A binder for this face of the ribosomal silencing factor RsfS, from an unclassified Candidatus Omnitrophota bacterium, had to deal with two kinds of chemistry at once. Aromatic and aliphatic side chains offered surface to bury, but among them lay acidic and basic groups that are costly to remove from water without a polar partner. The binder was a nanobody, and residues are numbered sequentially along each chain. All structures and outcomes here are model predictions, so experiments might show different effects on binding.

Target sequence: MQPKRIALLSRDAALDKKAENPVILDVGKLTSVARYFVITHGNSDRHVKAIAENIIDTAKSKHLKVYHREGLEDGRWVLLDLGNVLVHVFYRETRDFYGLERLWGDAKKV

Starting nanobody: QVQLQESGGGLVQAGGSLRLSCAASGSSISNAIVGWYRQAPGKQREFVAISYGKFAFYAGSVKGRFTISRDNAKNTVYLQMNSLEPEDTAVYYCNVYKGKEDYWGQGTQVTVSA

The predicted pose of the binder on its target:
């Protein structure tokens, strides 16, 4: 599956669990870590976990490999490595604290 | 409870290098989110670098010049700063998130002279 479609699938899976303010950033010209970032937040650690688990389940249902995951049980910042797509699910306050969107402010939004 | 002590700051000429250290005690940083922030006089505190799992993230102003790393055996976080510029002058703070709590060091001064 092409990276842009993986990013869109991840955003839609997040929205199915009421994730707030999802954005997709095309970061391929700014970093080699991934082509796209998908950034969203939930309003509790349980909500963040539910969002992230639905993204994982959706990826698996499409036979996409989940290469790595961080922070799922903690619910502050879940990082999901889908290869060319990194998914960031923050607790609401943590999204502003780390400010990844400010760091990548030159990235194109999808 | 995590206690953090930064060191390695000082005065350096532009183009020079420094290595900051952040020694953690009280708990292991192995599974923690660790980072460096800085605050220059009259400016807001800004993000410099984060290490999380196998990933590192950098502010655009330091990308390619600074490297965050850690040594789990020493329970220490490092910031290697190369090609320093006067605009890098600030107090640098170490941050560790673990156990649903944020921990901060007291800061170390870096001054880059023209």
């Amino acid at each position: 599956m092409q990276p842009k479609r993986i990013a869109l699938l991840s955003r839609d899976a997040a929205l199915d669990k009421k994730a707030e303010n999802p954005v997709i950033l095309d970061v391929g010209k700014l970093t080699s870590v991934a082509r796209y970032f998908v950034i969203t937040h939930g309003n509790s650690d349980r909500h963040v976990k539910a969002i992230a688990e639905n993204i994982i389940d959706t990826a698996k249902s499409k036979h996409l490999k989940v290469y790595h995951r961080e922070g799922l049980e903690d619910g502050r910042w879940v990082l999901l490595d889908l290869g060319n797509v990194l998914v960031h699910v923050f607790y609401r306050e943590t999204r502003d604290f780390y400010g990844l969107e400010r760091l990548w402010g030159d990235a194109k939004k999808v | 409870q995590v206690q953090l002590q930064e060191s390695g700051g000082g005065l350096v000429q532009a183009g020079g290098s420094l290595r900051l250290s952040c020694a953690a005690s009280g708990s292991s940083i192995s599974n923690a989110i660790v980072g460096w922030y800085r605050q220059a006089p009259g400016k807001q505190r800004e993000f410099v670098a984060i290490s999380y799992g196998k990933f590192a993230f950098y502010a655009g102003s330091v990308k390619g010049r600074f490297t965050i790393s850690r040594d789990n055996a020493k329970n220490t976080v490092y910031l290697q700063m190369n090609s320093l510029e006067p605009e890098d002058t600030a107090v640098y703070y170490c941050n560790v998130y673990k156990g649903k709590e944020d921990y901060w060091g007291q800061g170390t001064q870096v001054t880059v002279s023209a």

In the starting model, the binder's CDR2 lay across the target's strands. Its Y52 rested against target E70, W77 and L79 and hydrogen-bonded to the backbone of G71 and W77, while its F55 and F57 covered a neighbouring patch around L79 and L86. Binder I33 and I50 met target W77 and Y98, and framework residues reached the helical F97 and L103. Salt bridges joined binder K54, K100 and D102 to target D81, D45 and R76, respectively. Each trial was built on the best design so far, called the parent sequence, and compared with it.

The first trial, S28T/Y52M/K100G, scored far below the parent sequence. The variant could not be placed reliably on the target, leaving only the old contacts to reason from. Binder S28 had no steady partner, but methionine at 52 removed the ring lying against target W77 and the hydroxyl available for hydrogen bonding, while glycine at 100 removed the charge paired with target D45. Either loss could have mattered.

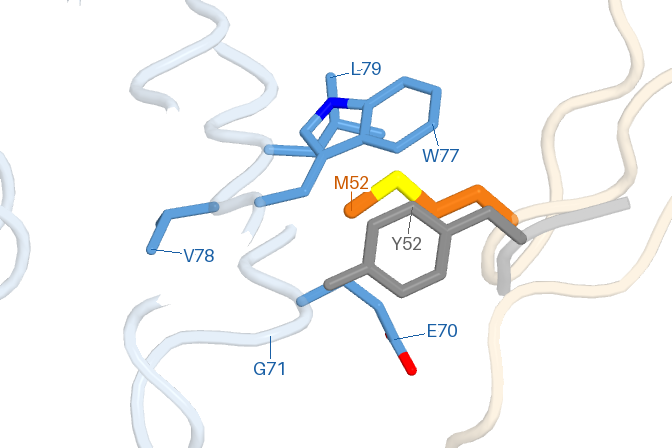
Y52M beside target E70, G71, W77 and L79, with the old side chain in gray, the new one in orange and target residues in blue. Each close-up shows one of several predicted models, with close polar atoms joined by dashes; the discussion ignores those that don't recur across predictions.

I33M/Y97R was predicted to be tolerated, scoring about level with the parent sequence. Methionine in CDR1 kept the isoleucine's contacts with target W77 and Y98. In CDR3, the tyrosine had engaged target D74 and R76, whereas the arginine lay along target F97 and Y98 and hydrogen-bonded to their backbone, near the like charge of target R102. The pose shifted, giving binder F55 and F57 new contacts and taking others from Y37 and I50. Gains and losses apparently balanced, and the pair was not carried forward.

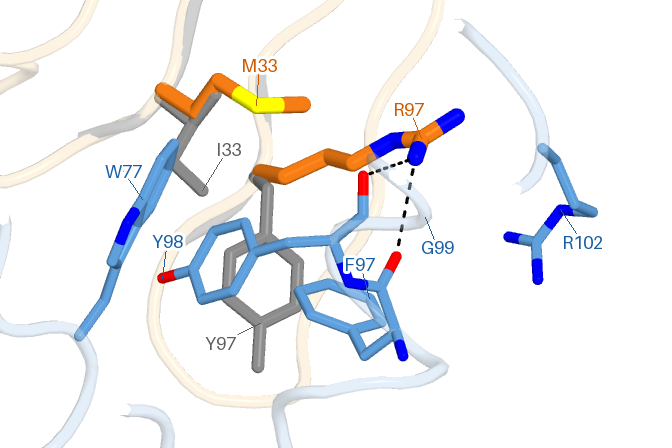
Y97R and I33M near target W77, F97, Y98 and R102, with the old binder laid onto the new pose.

With Y52W/A59L/N95I, predicted binding was much weaker, and no dependable complex emerged. Binder A59 had only grazed target L103 and N95 had no steady contact, so suspicion fell mainly on position 52. Tryptophan is still aromatic, but its larger ring may not have fitted between target E70, W77 and L79, and it cannot reproduce the geometry of a tyrosine hydroxyl.

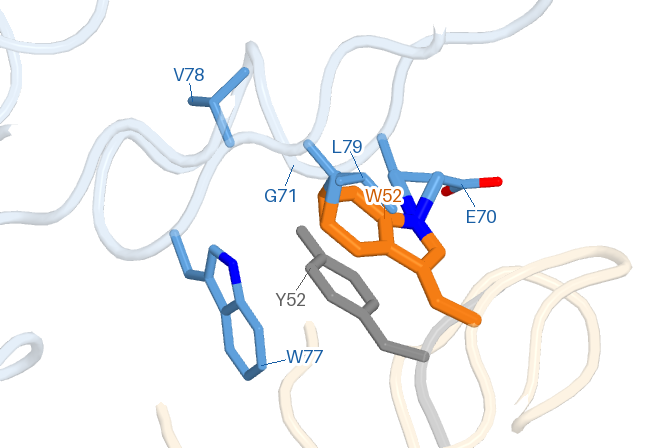
Y52W among target E70, G71, W77 and L79.

I33R/Y52M was predicted to be severely damaging. The binding mode became uncertain once both of these neighbours of target W77 were changed. Besides the loss of the tyrosine ring, a charged arginine now stood where isoleucine had offered a compact nonpolar surface to target W77 and Y98, which may have added a desolvation cost.

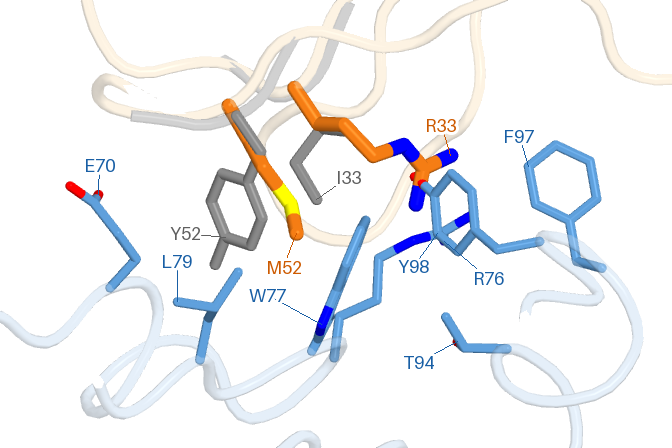
Y52M and I33R near target E70, W77, L79 and Y98, with the variant laid onto the earlier design's pose.

F55N/A59S scored far below the parent sequence and gave no trustworthy pose. Binder F55 had covered target V33, L79, D81 and L86, a mostly aliphatic patch for which a small polar amide is a poor match. That seemed a likelier cause than the modest change at A59, on the fringe of target L103, although the two were not separated.

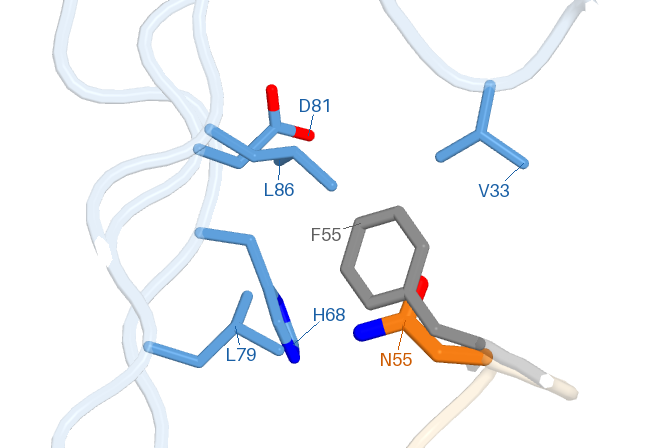
F55N near target V33, L79, D81 and L86, with the variant laid onto the earlier design's pose.

The pair I33W/D102N was predicted to diminish binding sharply, and the model no longer settled on an arrangement. An indole at binder position 33 may have been too bulky for the space beside target W77 and Y98. At the same time, asparagine at 102 neutralized the charge that had paired with target R76.

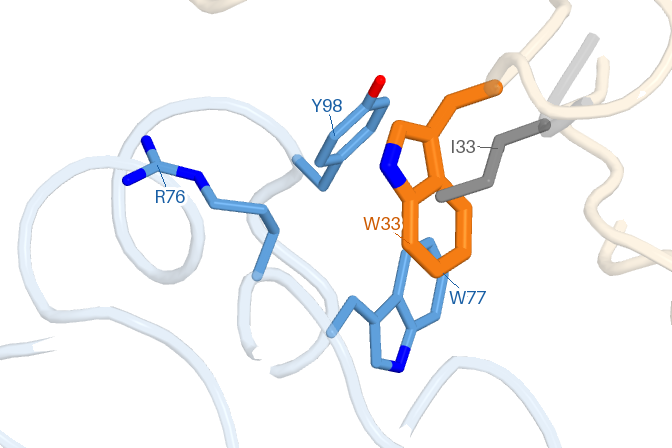
I33W beside target R76, W77 and Y98.

Predicted binding was also far weaker for I33R/K100G, whose placement was unreliable. Binder Y52 was intact here, so the interface could evidently be lost without touching it. Charge against target W77 and Y98 was one plausible cause, and removal of the lysine that bridged to target D45 was another.

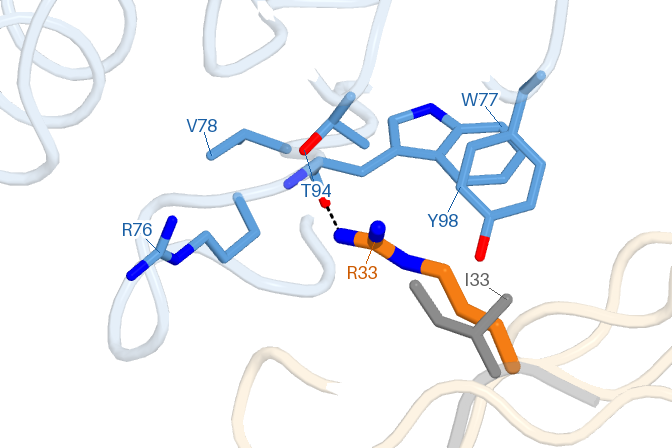
I33R beside target R76, W77 and Y98.

Y52V/F55Y/G99N was predicted to be highly damaging, with no credible complex to inspect. Valine at binder position 52 is too short to span target E70, W77 and L79 as tyrosine had, and its side chain cannot hydrogen-bond. Tyrosine at 55 added a hydroxyl to the ring lying over target V33 and L86, while G99 had made no steady contact. Their separate effects could not be read from this result.

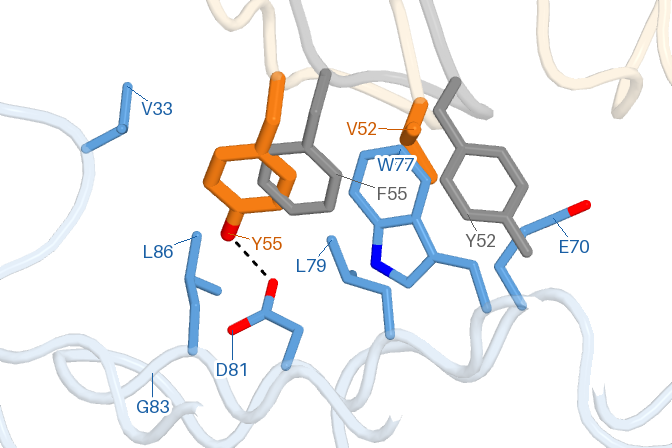
F55Y and Y52V near target V33, E70, W77, L79, D81 and L86.

Y52K/Y97W likewise scored far below the parent sequence and lacked a well-defined pose. Lysine at 52 might in principle have paired with target E70, but it offered no flat surface to W77 and L79. Tryptophan at binder position 97 also gave up the hydroxyl available to target D74.

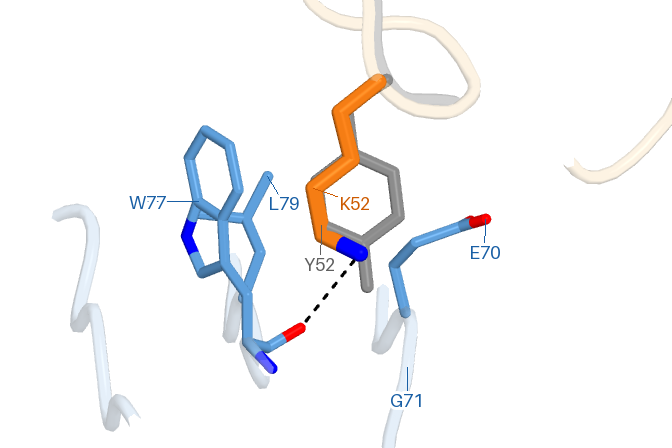
Y52K among target E70, G71, W77 and L79.

For Y52V/G53L/D102N, predicted binding was much weaker and the docking was again uncertain. The variant shortened binder residue 52, removed the salt bridge to target R76 and put leucine on a glycine that had just brushed target E70. Leucine could have crowded that glutamate or strained the CDR2 backbone, so there were several possible explanations.

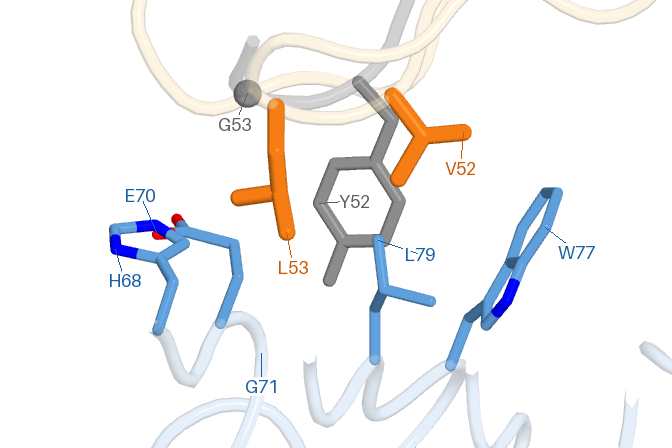
Y52V and G53L near target H68, E70, W77 and L79.

G53P/Y58D was predicted to diminish binding greatly, and no reliable pose was found. The old contacts explained little, since binder G53 and Y58 had only skimmed target E70 and L103, respectively. An indirect effect was plausible, because proline restricts the backbone and could have displaced the flanking Y52 and K54.

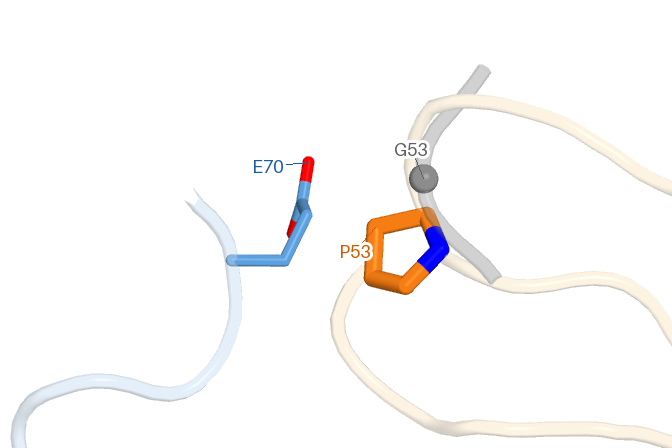
G53P near target E70, with the variant laid onto the earlier design's pose.

F55W/K100H scored below the parent sequence. The tryptophan kept the phenylalanine's contacts with target L79, D81 and L86, but exchanged V33 for the more polar H68 and E70. Histidine lost the lysine's salt bridge to target D45 and made only glancing contact with D74 and R76, and binder Y97 let go of D74 as well. The larger ring apparently did not make up for this loosening of CDR3, and the starting design remained the parent sequence.

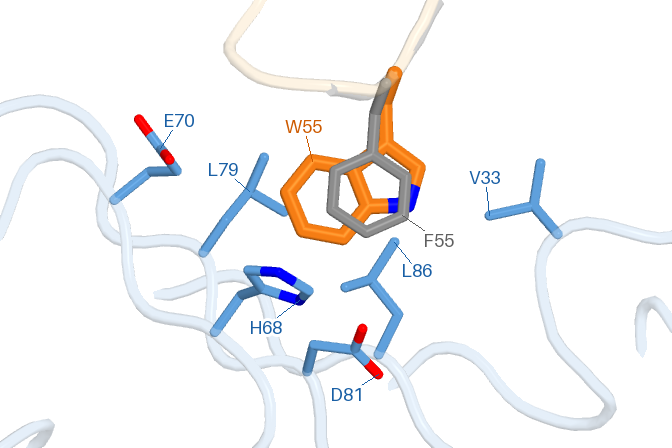
F55W among target V33, H68, E70, L79, D81 and L86.

F55L/A56T/A59E was predicted to boost binding and became the new parent sequence. The pose shifted, and leucine lay against target W77 instead of the patch that phenylalanine had covered. Binder K54 now leaned on D81 and L86 in that patch, and Y52 gained a hydrogen bond to the backbone of target E70. In exchange, binder I50 left W77, F57 left H88, and K63 lost its hydrogen bond to the backbone of L30. Neither T56 nor E59 held a steady contact. A smaller but still hydrophobic residue at 55 may have allowed CDR2 to reseat, though indirect effects of the other mutations could not be excluded.

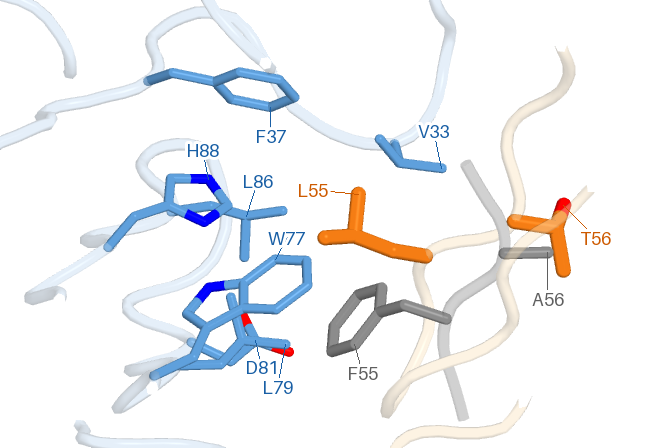
F55L and A56T near target V33, F37, W77, L79 and L86.

Added to that background, N95Y/G99N was predicted to be advantageous, and both mutations were kept. Binder N95 had had no steady partner, whereas the tyrosine reached target F97 and Y98 and hydrogen-bonded to Y98, a natural match for an aromatic surface bearing a hydroxyl. N99 merely grazed target D74, as glycine had. Nearby, binder Y97 gained a hydrogen bond to D74, and K100 traded packing against that residue for a bond to its backbone. The contacts pointed to Y95 as the likelier contributor, but it was not tested alone.

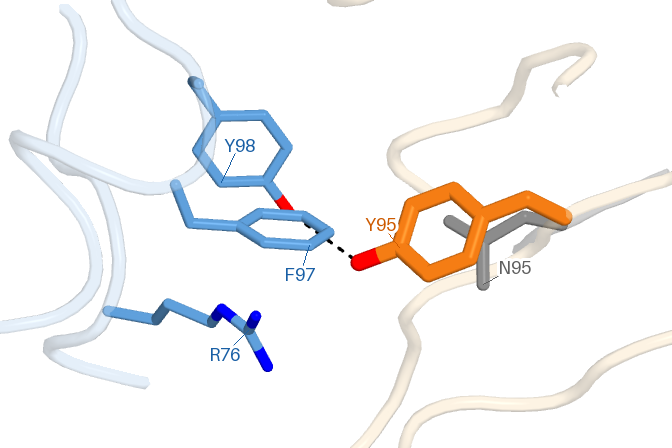
N95Y beside target R76, F97 and Y98.

Y58E/Y97W scored below this parent sequence and was dropped. Binder position 58 stayed at the margin of target L103 with either side chain. Tryptophan at 97 still lay against target R76 but lost both the packing and the hydrogen bond that tyrosine had made with D74, suggesting that a larger ring was no substitute for a well-placed hydroxyl.

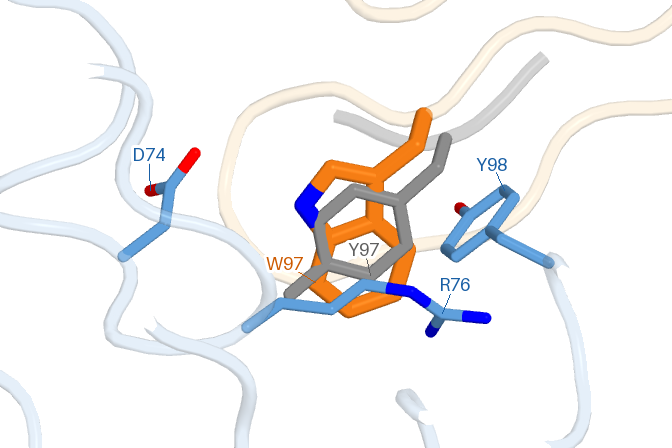
Y97W near target D74, R76 and Y98.

With I33V/F57Y, predicted binding was stronger, and the pair was carried forward. The smaller valine preserved contact with target W77 and Y98. Binder F57 had by now been lying against target W77, L100, L103 and W104, and tyrosine kept the helical residues while leaving W77. Binder K100 again traded contacts at target D74, regaining packing and losing the bond to its backbone, and binder D102 lost its salt bridge to R76. These changes did not clearly explain the gain.

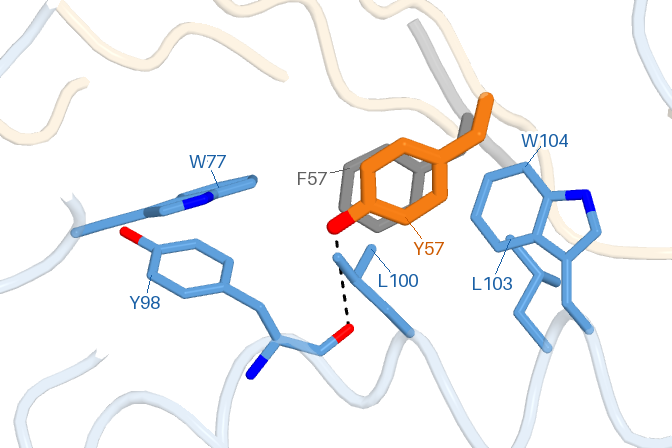
F57Y near target W77, Y98, L100, L103 and W104.

That variant, carrying I33V/F55L/A56T/F57Y/A59E/N95Y/G99N, was the best design overall. It scored far above the starting nanobody, and its interface was predicted with confidence.

Final nanobody: QVQLQESGGGLVQAGGSLRLSCAASGSSISNAVVGWYRQAPGKQREFVAISYGKLTYYEGSVKGRFTISRDNAKNTVYLQMNSLEPEDTAVYYCYVYKNKEDYWGQGTQVTVSA

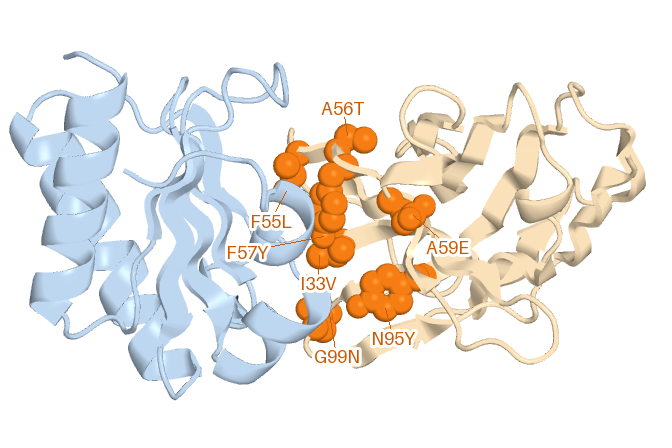
The whole final complex, with the target in pale blue, the binder in pale orange and the side chains that differ from the start as orange spheres.

The predictions favored a binder that surrounded target W77 and Y98 with well-fitted hydrophobic and aromatic side chains. That meant tyrosine at binder position 52 for packing and backbone hydrogen bonding, modest aliphatic residues such as V33 and I50, and leucine at 55 against target F37 and W77. Tyrosine at 95 suited target F97 and Y98, and tyrosine at 57 covered L100, L103 and W104. For the charged surroundings, the favored design kept binder K54 against target D81, K100 against D45, and Y97 against D74 and R76, although arginine at 97 was tolerated in a shifted pose. The salt bridge from binder D102 was not needed in the final model.

The predictions disfavored variants that replaced binder Y52, G53 or K100, put arginine or tryptophan at 33, put tryptophan at 97, or put asparagine, tyrosine or tryptophan at 55. Every mutation was made alongside others, so these preferences are inferences from combinations, with the most repeated support for keeping Y52.